Q: What chemical problem does this site on the bacterial UPF0102 protein D9O50_07870 pose for a minibinder?

A: It mixes nonpolar side chains, which favor burial, with polar and charged ones that need partners if they lose their water. A binder must accommodate both along a helix and the neighboring strands and loops. All structures and outcomes here are computed, with each effect judged by comparing predicted interfaces, and nothing is measured.

Q: Here is the target: MTECNDGGGAGSARRTSTARQVAGDGAEDRALAYLQQQGLRLCTRNFRCKAGEIDLIMNERVNAHDTLVFIEVRKRSSMRYGGAAGSVTPAKQARLIRAAHWYLARYRTMPPCRFDVIAFEREEMSWLKNAFAAA

And the starting binder: MKEEKIKKIYEILEKARKEASPPVYNFILSLARAAEKALEEGMDEEMFEELLKSAEEFFEKYKR

Predicted complex (target, then binder):
């Protein structure tokens, strides 16, 4: 079992949901709760490796088909006029894809997967499916 | 040169098109597109070489 550096977070949280963390920012917690409400199941949170970090890695099961979903959560954009709220820069996309590659190393057979973005603009949340891996 | 670097990643993509399953090809395609756009926006050469290496390793792992 090859896992990147996610052990530290698990030890401090102890399986407790985000209840104690609600006093803080909570954008990632809100994204997770929303996606769980939509039926996705959490695989790993705050996955870190030498190639980068992925905020949420979740599984979507539709009609007995599983898809691994790599999720970037964007809390706020002070440069919203220069880019769409759901748009992730090419450099960030490349880093996310590299980090996903590290995570995928644990699978013998390539699972179906995609990259999603959860974008927060003020109080409004948007879920952009297949934000940059829609080949 | 940016053109040479872009050519290298597309060579890997062409191998994947011939030798890898569609999901593997699509993943490498996504990496190639992101890398190309990032080079246009100023990604440094070291990061691009790491992306290229990642594409090669990914292809070799899954090129059943």
């Amino acid at each position: 079992m090859t896992e990147c550096n996610d052990g530290g977070g698990a030890g401090s949280a102890r399986r407790t949901s985000t209840a104690r963390q609600v006093a803080g920012d909570g954008a990632e917690d809100r994204a997770l709760a929303y996606l769980q409400q939509q039926g996705l199941r959490l695989c790993t949170r705050n996955f870190r490796c030498k190639a980068g970090e992925i905020d949420l890695i979740m599984n979507e099961r539709v009609n007995a088909h599983d898809t691994l979903v790599f999720i970037e959560v964007r809390k706020r954009s002070s440069m919203r006029y220069g880019g769409a709220a759901g748009s992730v820069t090419p450099a960030k996309q490349a880093r996310l894809i590299r980090a996903a590659h590290w995570y995928l190393a644990r699978y013998r057979t390539m699972p179906p997967c995609r990259f999603d973005v959860i974008a927060f603009e003020r109080e409004e949340m948007s879920w952009l499916k297949n934000a940059f891996a829609a080949a | 040169m940016k053109e040479e670097k872009i050519k290298k990643i597309y060579e890997i993509l062409e191998k994947a098109r011939k030798e890898a399953s569609p999901p593997v090809y699509n993943f490498i395609l996504s990496l190639a597109r992101a890398a190309e756009k990032a080079l246009e926006e100023g990604m440094d050469e070291e990061m691009f070489e790491e992306l290229l290496k990642s594409a090669e390793e990914f292809f070799e792992k899954y090129k059943r």

How do they meet?

A: The binder's second helix lays F27 in a nonpolar patch that includes target I97, L104, M110 and F115. Its third helix pairs E50 with target R98 and places Y62 against the loop holding target M110. This design is the initial incumbent, the best so far, on which each variant is built and against which it is judged.

Q: What does L29→Y + A34→I do in the binder's second helix?

A: It ranks about level, so the incumbent stays. Binder position 29 has no lasting contact either way. I34 rests against target P90, Q93 and I97, which alanine only grazes, but binder K61 and Y62 lose hydrogen bonds to the backbone of target A105 and Y107, respectively. Gains and losses may cancel.

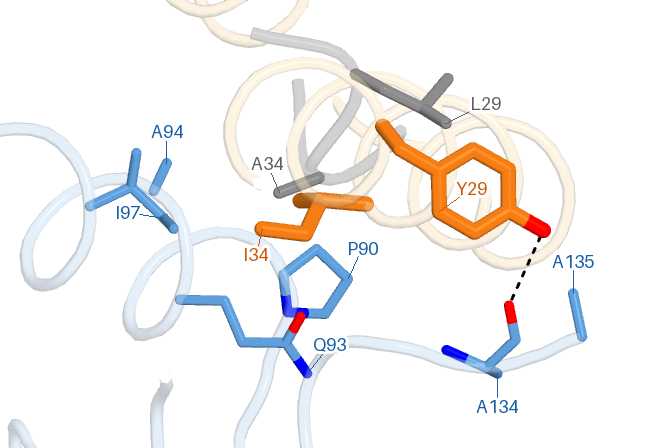
Binder A34→I + L29→Y near target P90, Q93 and I97, with old side chains gray, new ones orange and target residues blue. In every panel, a dashed line is a polar contact in that particular model; some don't hold up in repeat predictions, and the text doesn't count them.

Q: And E41→I + Y62→I, in the second and third helices?

A: The pair scores below the incumbent and has no reliable placement. Binder E41 lies against target P90, while Y62 covers T109 and M110 and hydrogen-bonds to the backbone of L104 and Y107. Isoleucine lacks tyrosine's ring and hydroxyl, a plausible cost, though either mutation could be responsible.

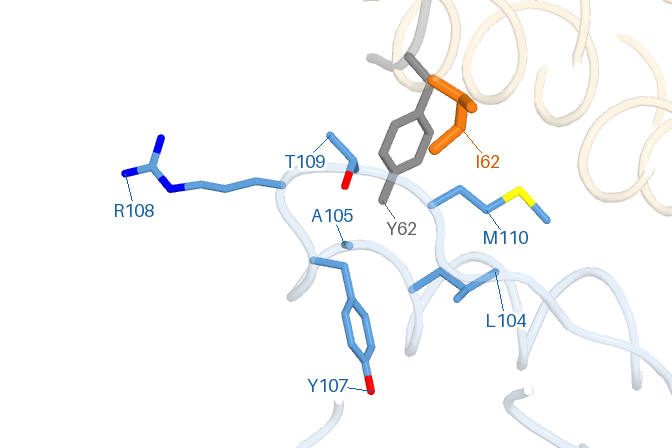
Binder Y62→I beside target L104, Y107, T109 and M110.

Q: What about N26→R + A34→P, both in the second helix?

A: This underperforms in silico, and its binding geometry is uncertain. In the incumbent, binder N26 touches target A135 and A34 sits just off P90 and A94. Proline lacks the backbone NH that a helix needs and may distort it, but the arginine's effect cannot be separated out.

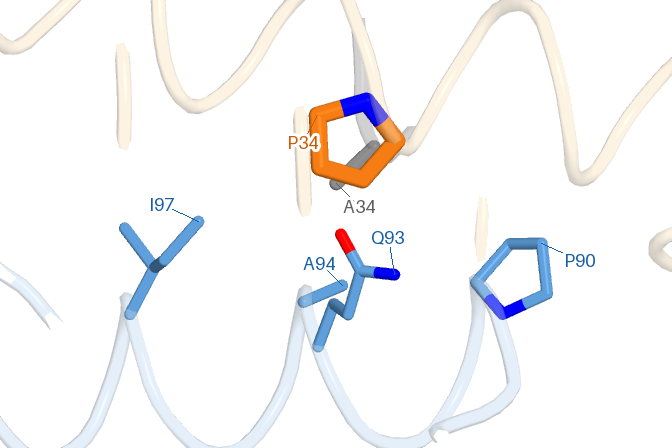
Binder A34→P near target P90, Q93, A94 and I97.

Q: How does E57→K fare in the third helix?

A: It scores about the same and is not kept. Binder E57 only brushes target H101, so there may be little to lose by reversing its charge. The variant's pose is unreliable, however, which leaves the lysine's contacts unknown.

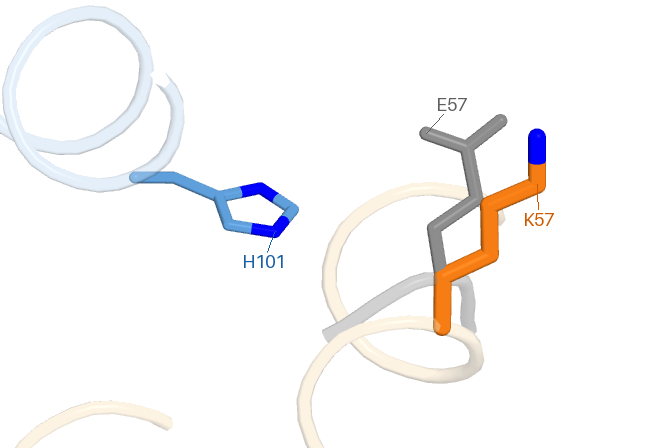
Binder E57→K next to target H101.

Q: What does A34→Y do alone?

A: It ranks worse, without a dependable pose. Binder A34 faces target P90, Q93, A94 and I97 with little direct contact. Since isoleucine is tolerated in an earlier variant, some extra volume seems to fit, but a long, rigid aromatic side chain may exceed the space.

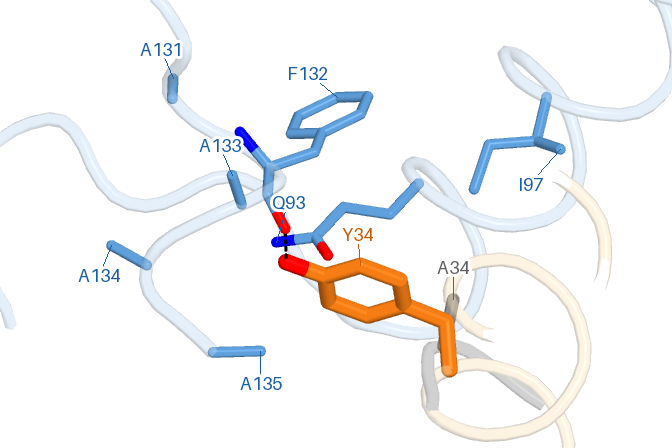
Binder A34→Y with target Q93, I97 and A131 through A135.

Q: And E50→A + L51→Q in the third helix?

A: That variant is inferior by the score, and the model cannot place it with confidence. Binder E50 forms a salt bridge with target R98, and L51 lies against A94 and R98. Removing the charge and making its neighbor polar could each weaken the predicted binding.

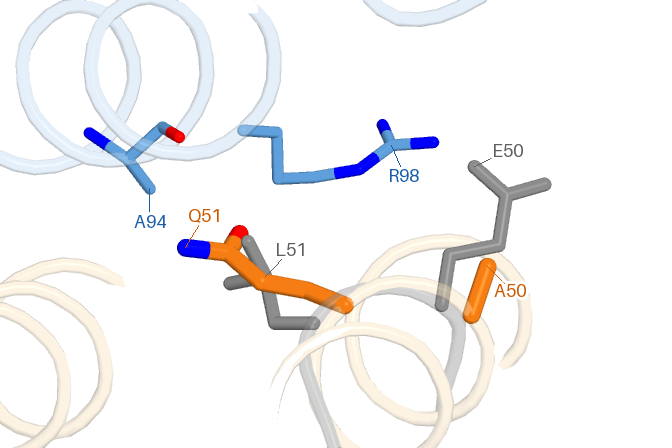
Binder E50→A + L51→Q, laid onto the earlier design's pose, by target A94 and R98.

Q: What comes of P23→A + S54→D, in the second and third helices?

A: It outperforms the incumbent in silico, and both mutations carry forward. Binder S54 scarcely reaches target R98 and H101, whereas D54 forms a salt bridge with R98 and rests on H101. Binder F27 also gains contact with H101. Position 23 only grazes target M110 either way, so the new charge pair is the likelier cause, though it is not isolated.

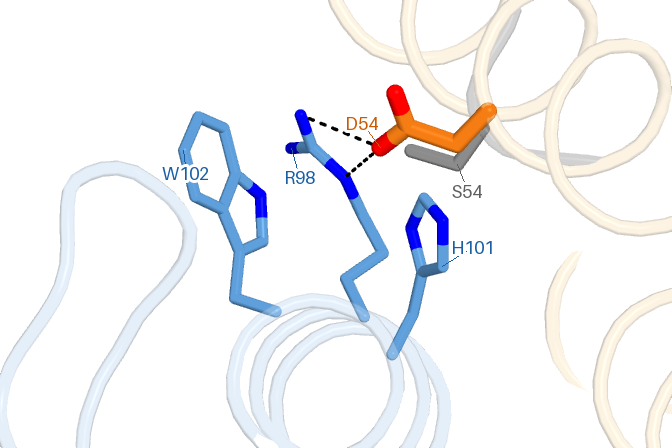
Binder S54→D near target R98, H101 and W102.

Q: What happens with D54→Q?

A: It ranks far worse and has no trustworthy pose. Glutamine is longer and uncharged, so it cannot reproduce binder D54's salt bridge with target R98. As the only mutation, it suggests that charge, short reach or both matter greatly here.

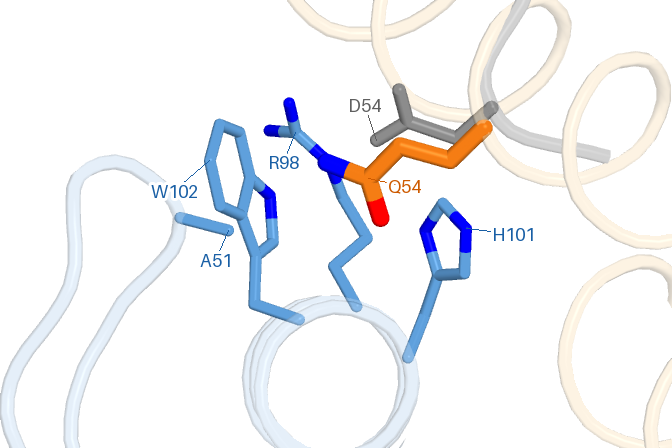
Binder D54→Q, laid onto the earlier design's pose, near target R98 and H101.

Q: How about E50→A + Y62→H?

A: The incumbent scores above it, and its placement is unsettled. Alanine removes binder E50's salt bridge with target R98. Histidine is aromatic but shorter than tyrosine, and may miss the backbone of target L104 and Y107. Either loss could explain the drop.

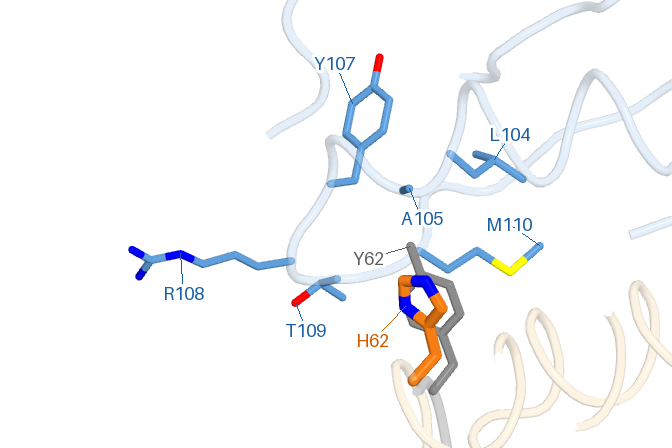
Binder Y62→H by target L104, Y107 and M110.

Q: And K61→R + Y62→A, near the binder's C-terminus?

A: By the score this is inferior, with no firm pose. Binder K61 hydrogen-bonds to the backbone of target A105, something arginine could in principle also do. Alanine offers neither Y62's hydroxyl nor its cover over target M110, making it the likelier, though unproven, cause.

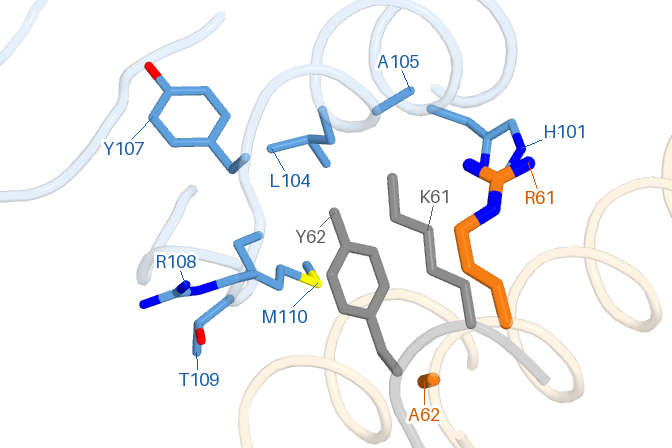
Binder K61→R + Y62→A near target L104, A105, Y107 and M110.

Q: What does A34→G + E50→Q give?

A: A variant that scores far below the incumbent and cannot be positioned reliably. Binder A34 by now touches target Q93 and A94, and glycine removes its methyl group while favoring helices less. Glutamine keeps E50's approximate shape but loses the charge that pairs with target R98. Both may contribute.

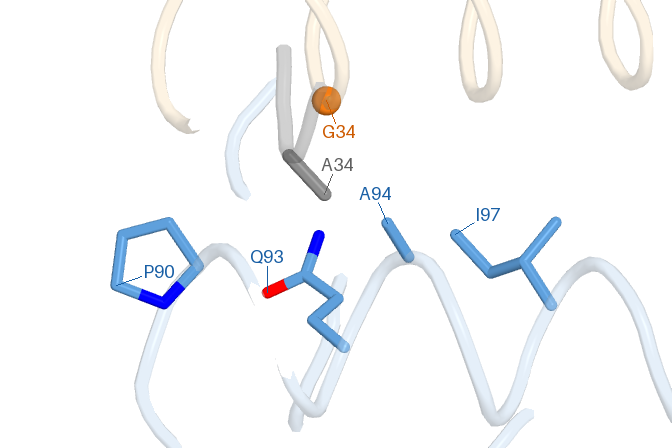
Binder A34→G facing target P90, Q93, A94 and I97.

Q: What about S30→D + A38→I in the second helix?

A: This ranks better and becomes the incumbent. Binder A38 touches target P90 and A91, while I38 settles on P90 alone. Binder K37 gains a hydrogen bond to target Q93, and M47 reaches A91. Position 30 stays marginal, skimming target I97 before and after. A larger nonpolar side chain may suit the proline ring, but neither mutation can take sole credit.

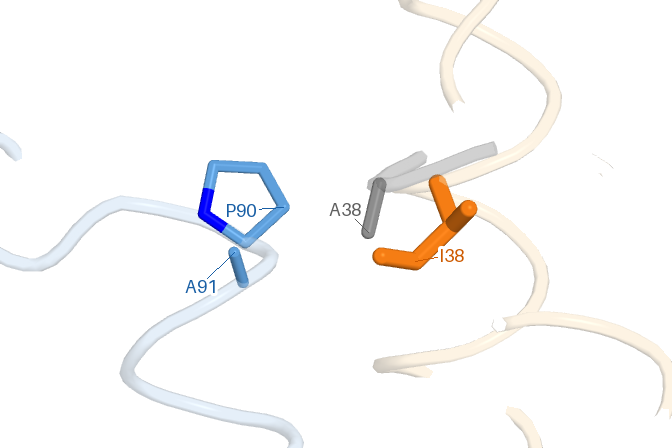
Binder A38→I beside target P90 and A91.

Q: And L31→F + R33→E in the same helix?

A: It underperforms in silico. Binder F31 keeps leucine's contact with target I97 and adds H101, but E33 loses the hydrogen bond that R33 makes to the backbone of target A133. Glutamate cannot donate to a carbonyl, and the ring may crowd its neighbors, so the cause remains open.

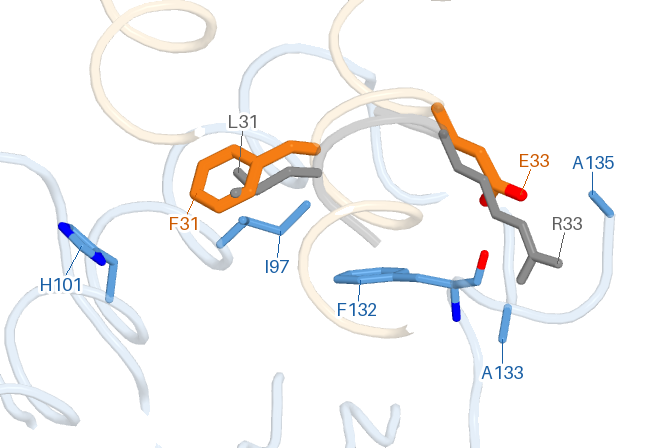
Binder L31→F + R33→E with target I97, H101, F132 and A133.

Q: How does E19→R + A23→P do, in the first and second helices?

A: It is superior by the score, and both mutations are kept. Binder position 19 has no persistent target contact either way. The restored P23 meets target P112, where A23 lies on M110, and binder D30 settles against target I97. Swaps in both directions at position 23 belong to improved pairs, so no preference there is established.

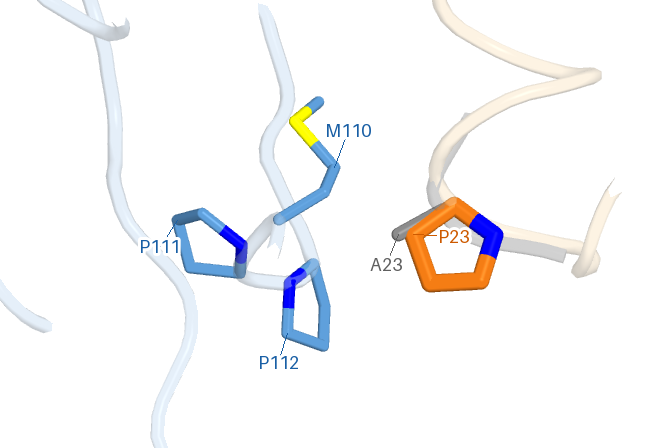
Binder A23→P near target M110, P111 and P112.

Q: What of A20→T, in the loop between those helices?

A: It scores above the incumbent and replaces it. Neither residue makes steady contact with the target. Elsewhere, binder D54 gains a hydrogen bond to target H101, while Y62 loses its bond to the backbone of target L104. The effect is presumably indirect, and the contacts do not explain it.

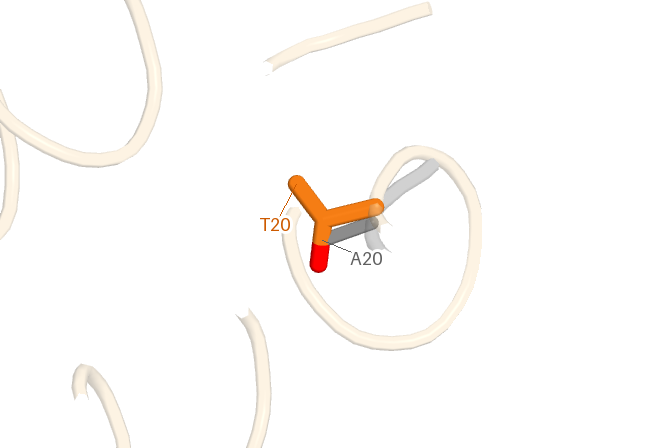
Binder A20→T, with no target residue close enough to draw.

Q: And A34→E + D54→Y?

A: The pair is far inferior by the score, and no convincing pose emerges. Glutamate puts a charge where binder A34 touches target A94. Tyrosine removes D54's salt bridge with target R98 and replaces its bonding partner for H101 with a bulky ring. That fits the glutamine result at position 54, although both mutations may hurt.

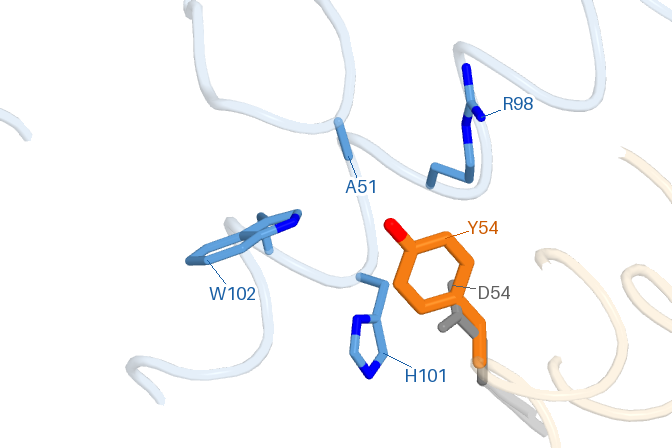
Binder D54→Y by target R98, H101 and W102.

Q: What does R33→S change?

A: It is effectively a tie, and R33 stays. In this incumbent, binder R33 only skims target F132 and A133, and serine merely brushes Q93. The arginine seems dispensable, which hints that the earlier drop with L31→F + R33→E owes more to the ring or the added negative charge.

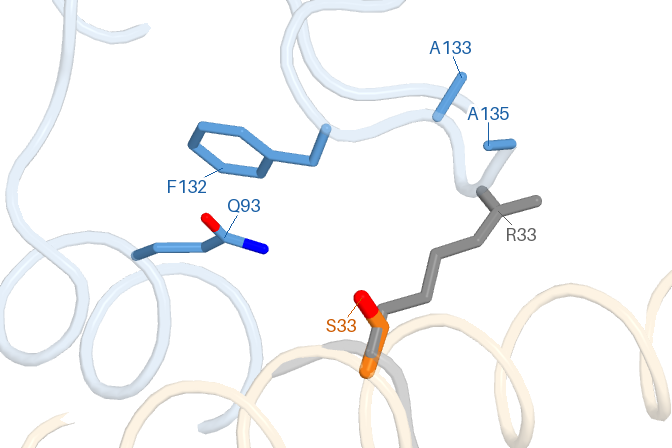
Binder R33→S near target Q93, F132 and A133.

Q: How does F58→T fare in the third helix?

A: It outperforms the incumbent in silico and is carried forward. Binder F58 lies across target H101, L104 and M110, whereas T58 gives up that packing and hydrogen-bonds to H101. Binder E57 also bonds to H101, D54 stops doing so, and Y62 regains the backbone of target L104. A small polar side chain may suit the histidine better and let its neighbors settle.

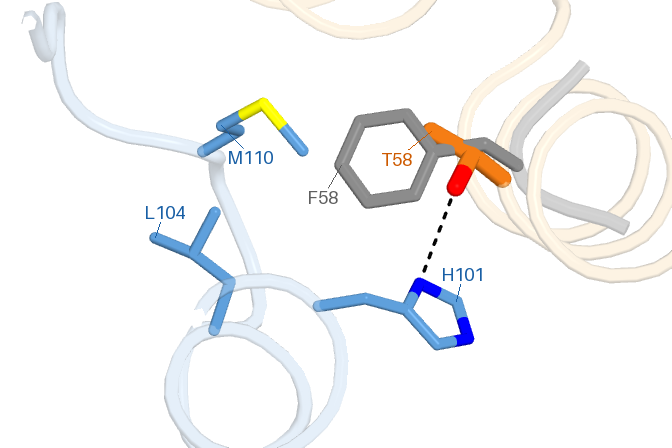
Binder F58→T with target H101, L104 and M110.

Q: Which design comes out best overall?

A: That one, which ranks far better than the start and has a confidently predicted interface. It carries E19→R + A20→T + S30→D + A38→I + S54→D + F58→T, with position 23 back at proline.

Its sequence: MKEEKIKKIYEILEKARKRTSPPVYNFILDLARAAEKILEEGMDEEMFEELLKDAEETFEKYKR

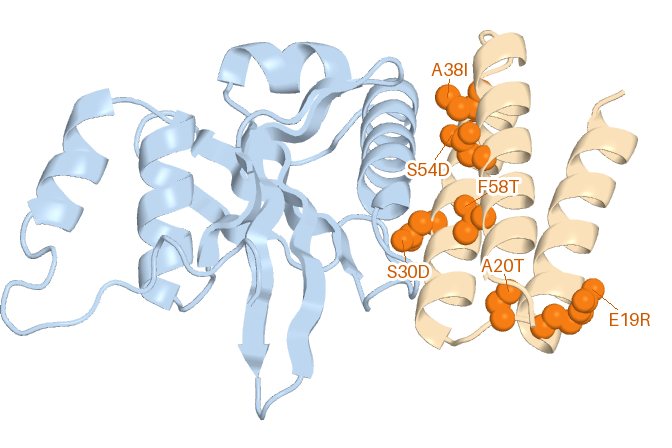
The final complex, with the target pale blue, the binder pale orange and side chains that differ from the start as orange spheres.

Q: So what does this target want from a binder?

A: The predictions favor a nonpolar core bordered by matched polar groups. Binder F27 covers target I97, A100, L104, M110 and F115, supported by V24 and L31, though F27 and V24 are never varied. Binder I38 and L51 supply aliphatic cover around target P90 and A94, and K37 bonds to Q93.

Target R98 is best served by acidic side chains at binder positions 50 and 54, with the clearest evidence for aspartate at 54. Target H101 favors hydrogen-bonding partners, here binder T58 and E57. Binder K61 and Y62 engage the target backbone from L104 to Y107, and every variant lacking that tyrosine ranks worse, though always alongside another mutation. Away from the interface, threonine is favored over alanine at binder position 20.

The predictions argue against neutralizing binder positions 50 or 54, replacing Y62, or putting tyrosine at 34. Proline, glycine and glutamate at 34 are also suspect, on paired evidence only, which leaves alanine, or perhaps isoleucine, as the favored choice there.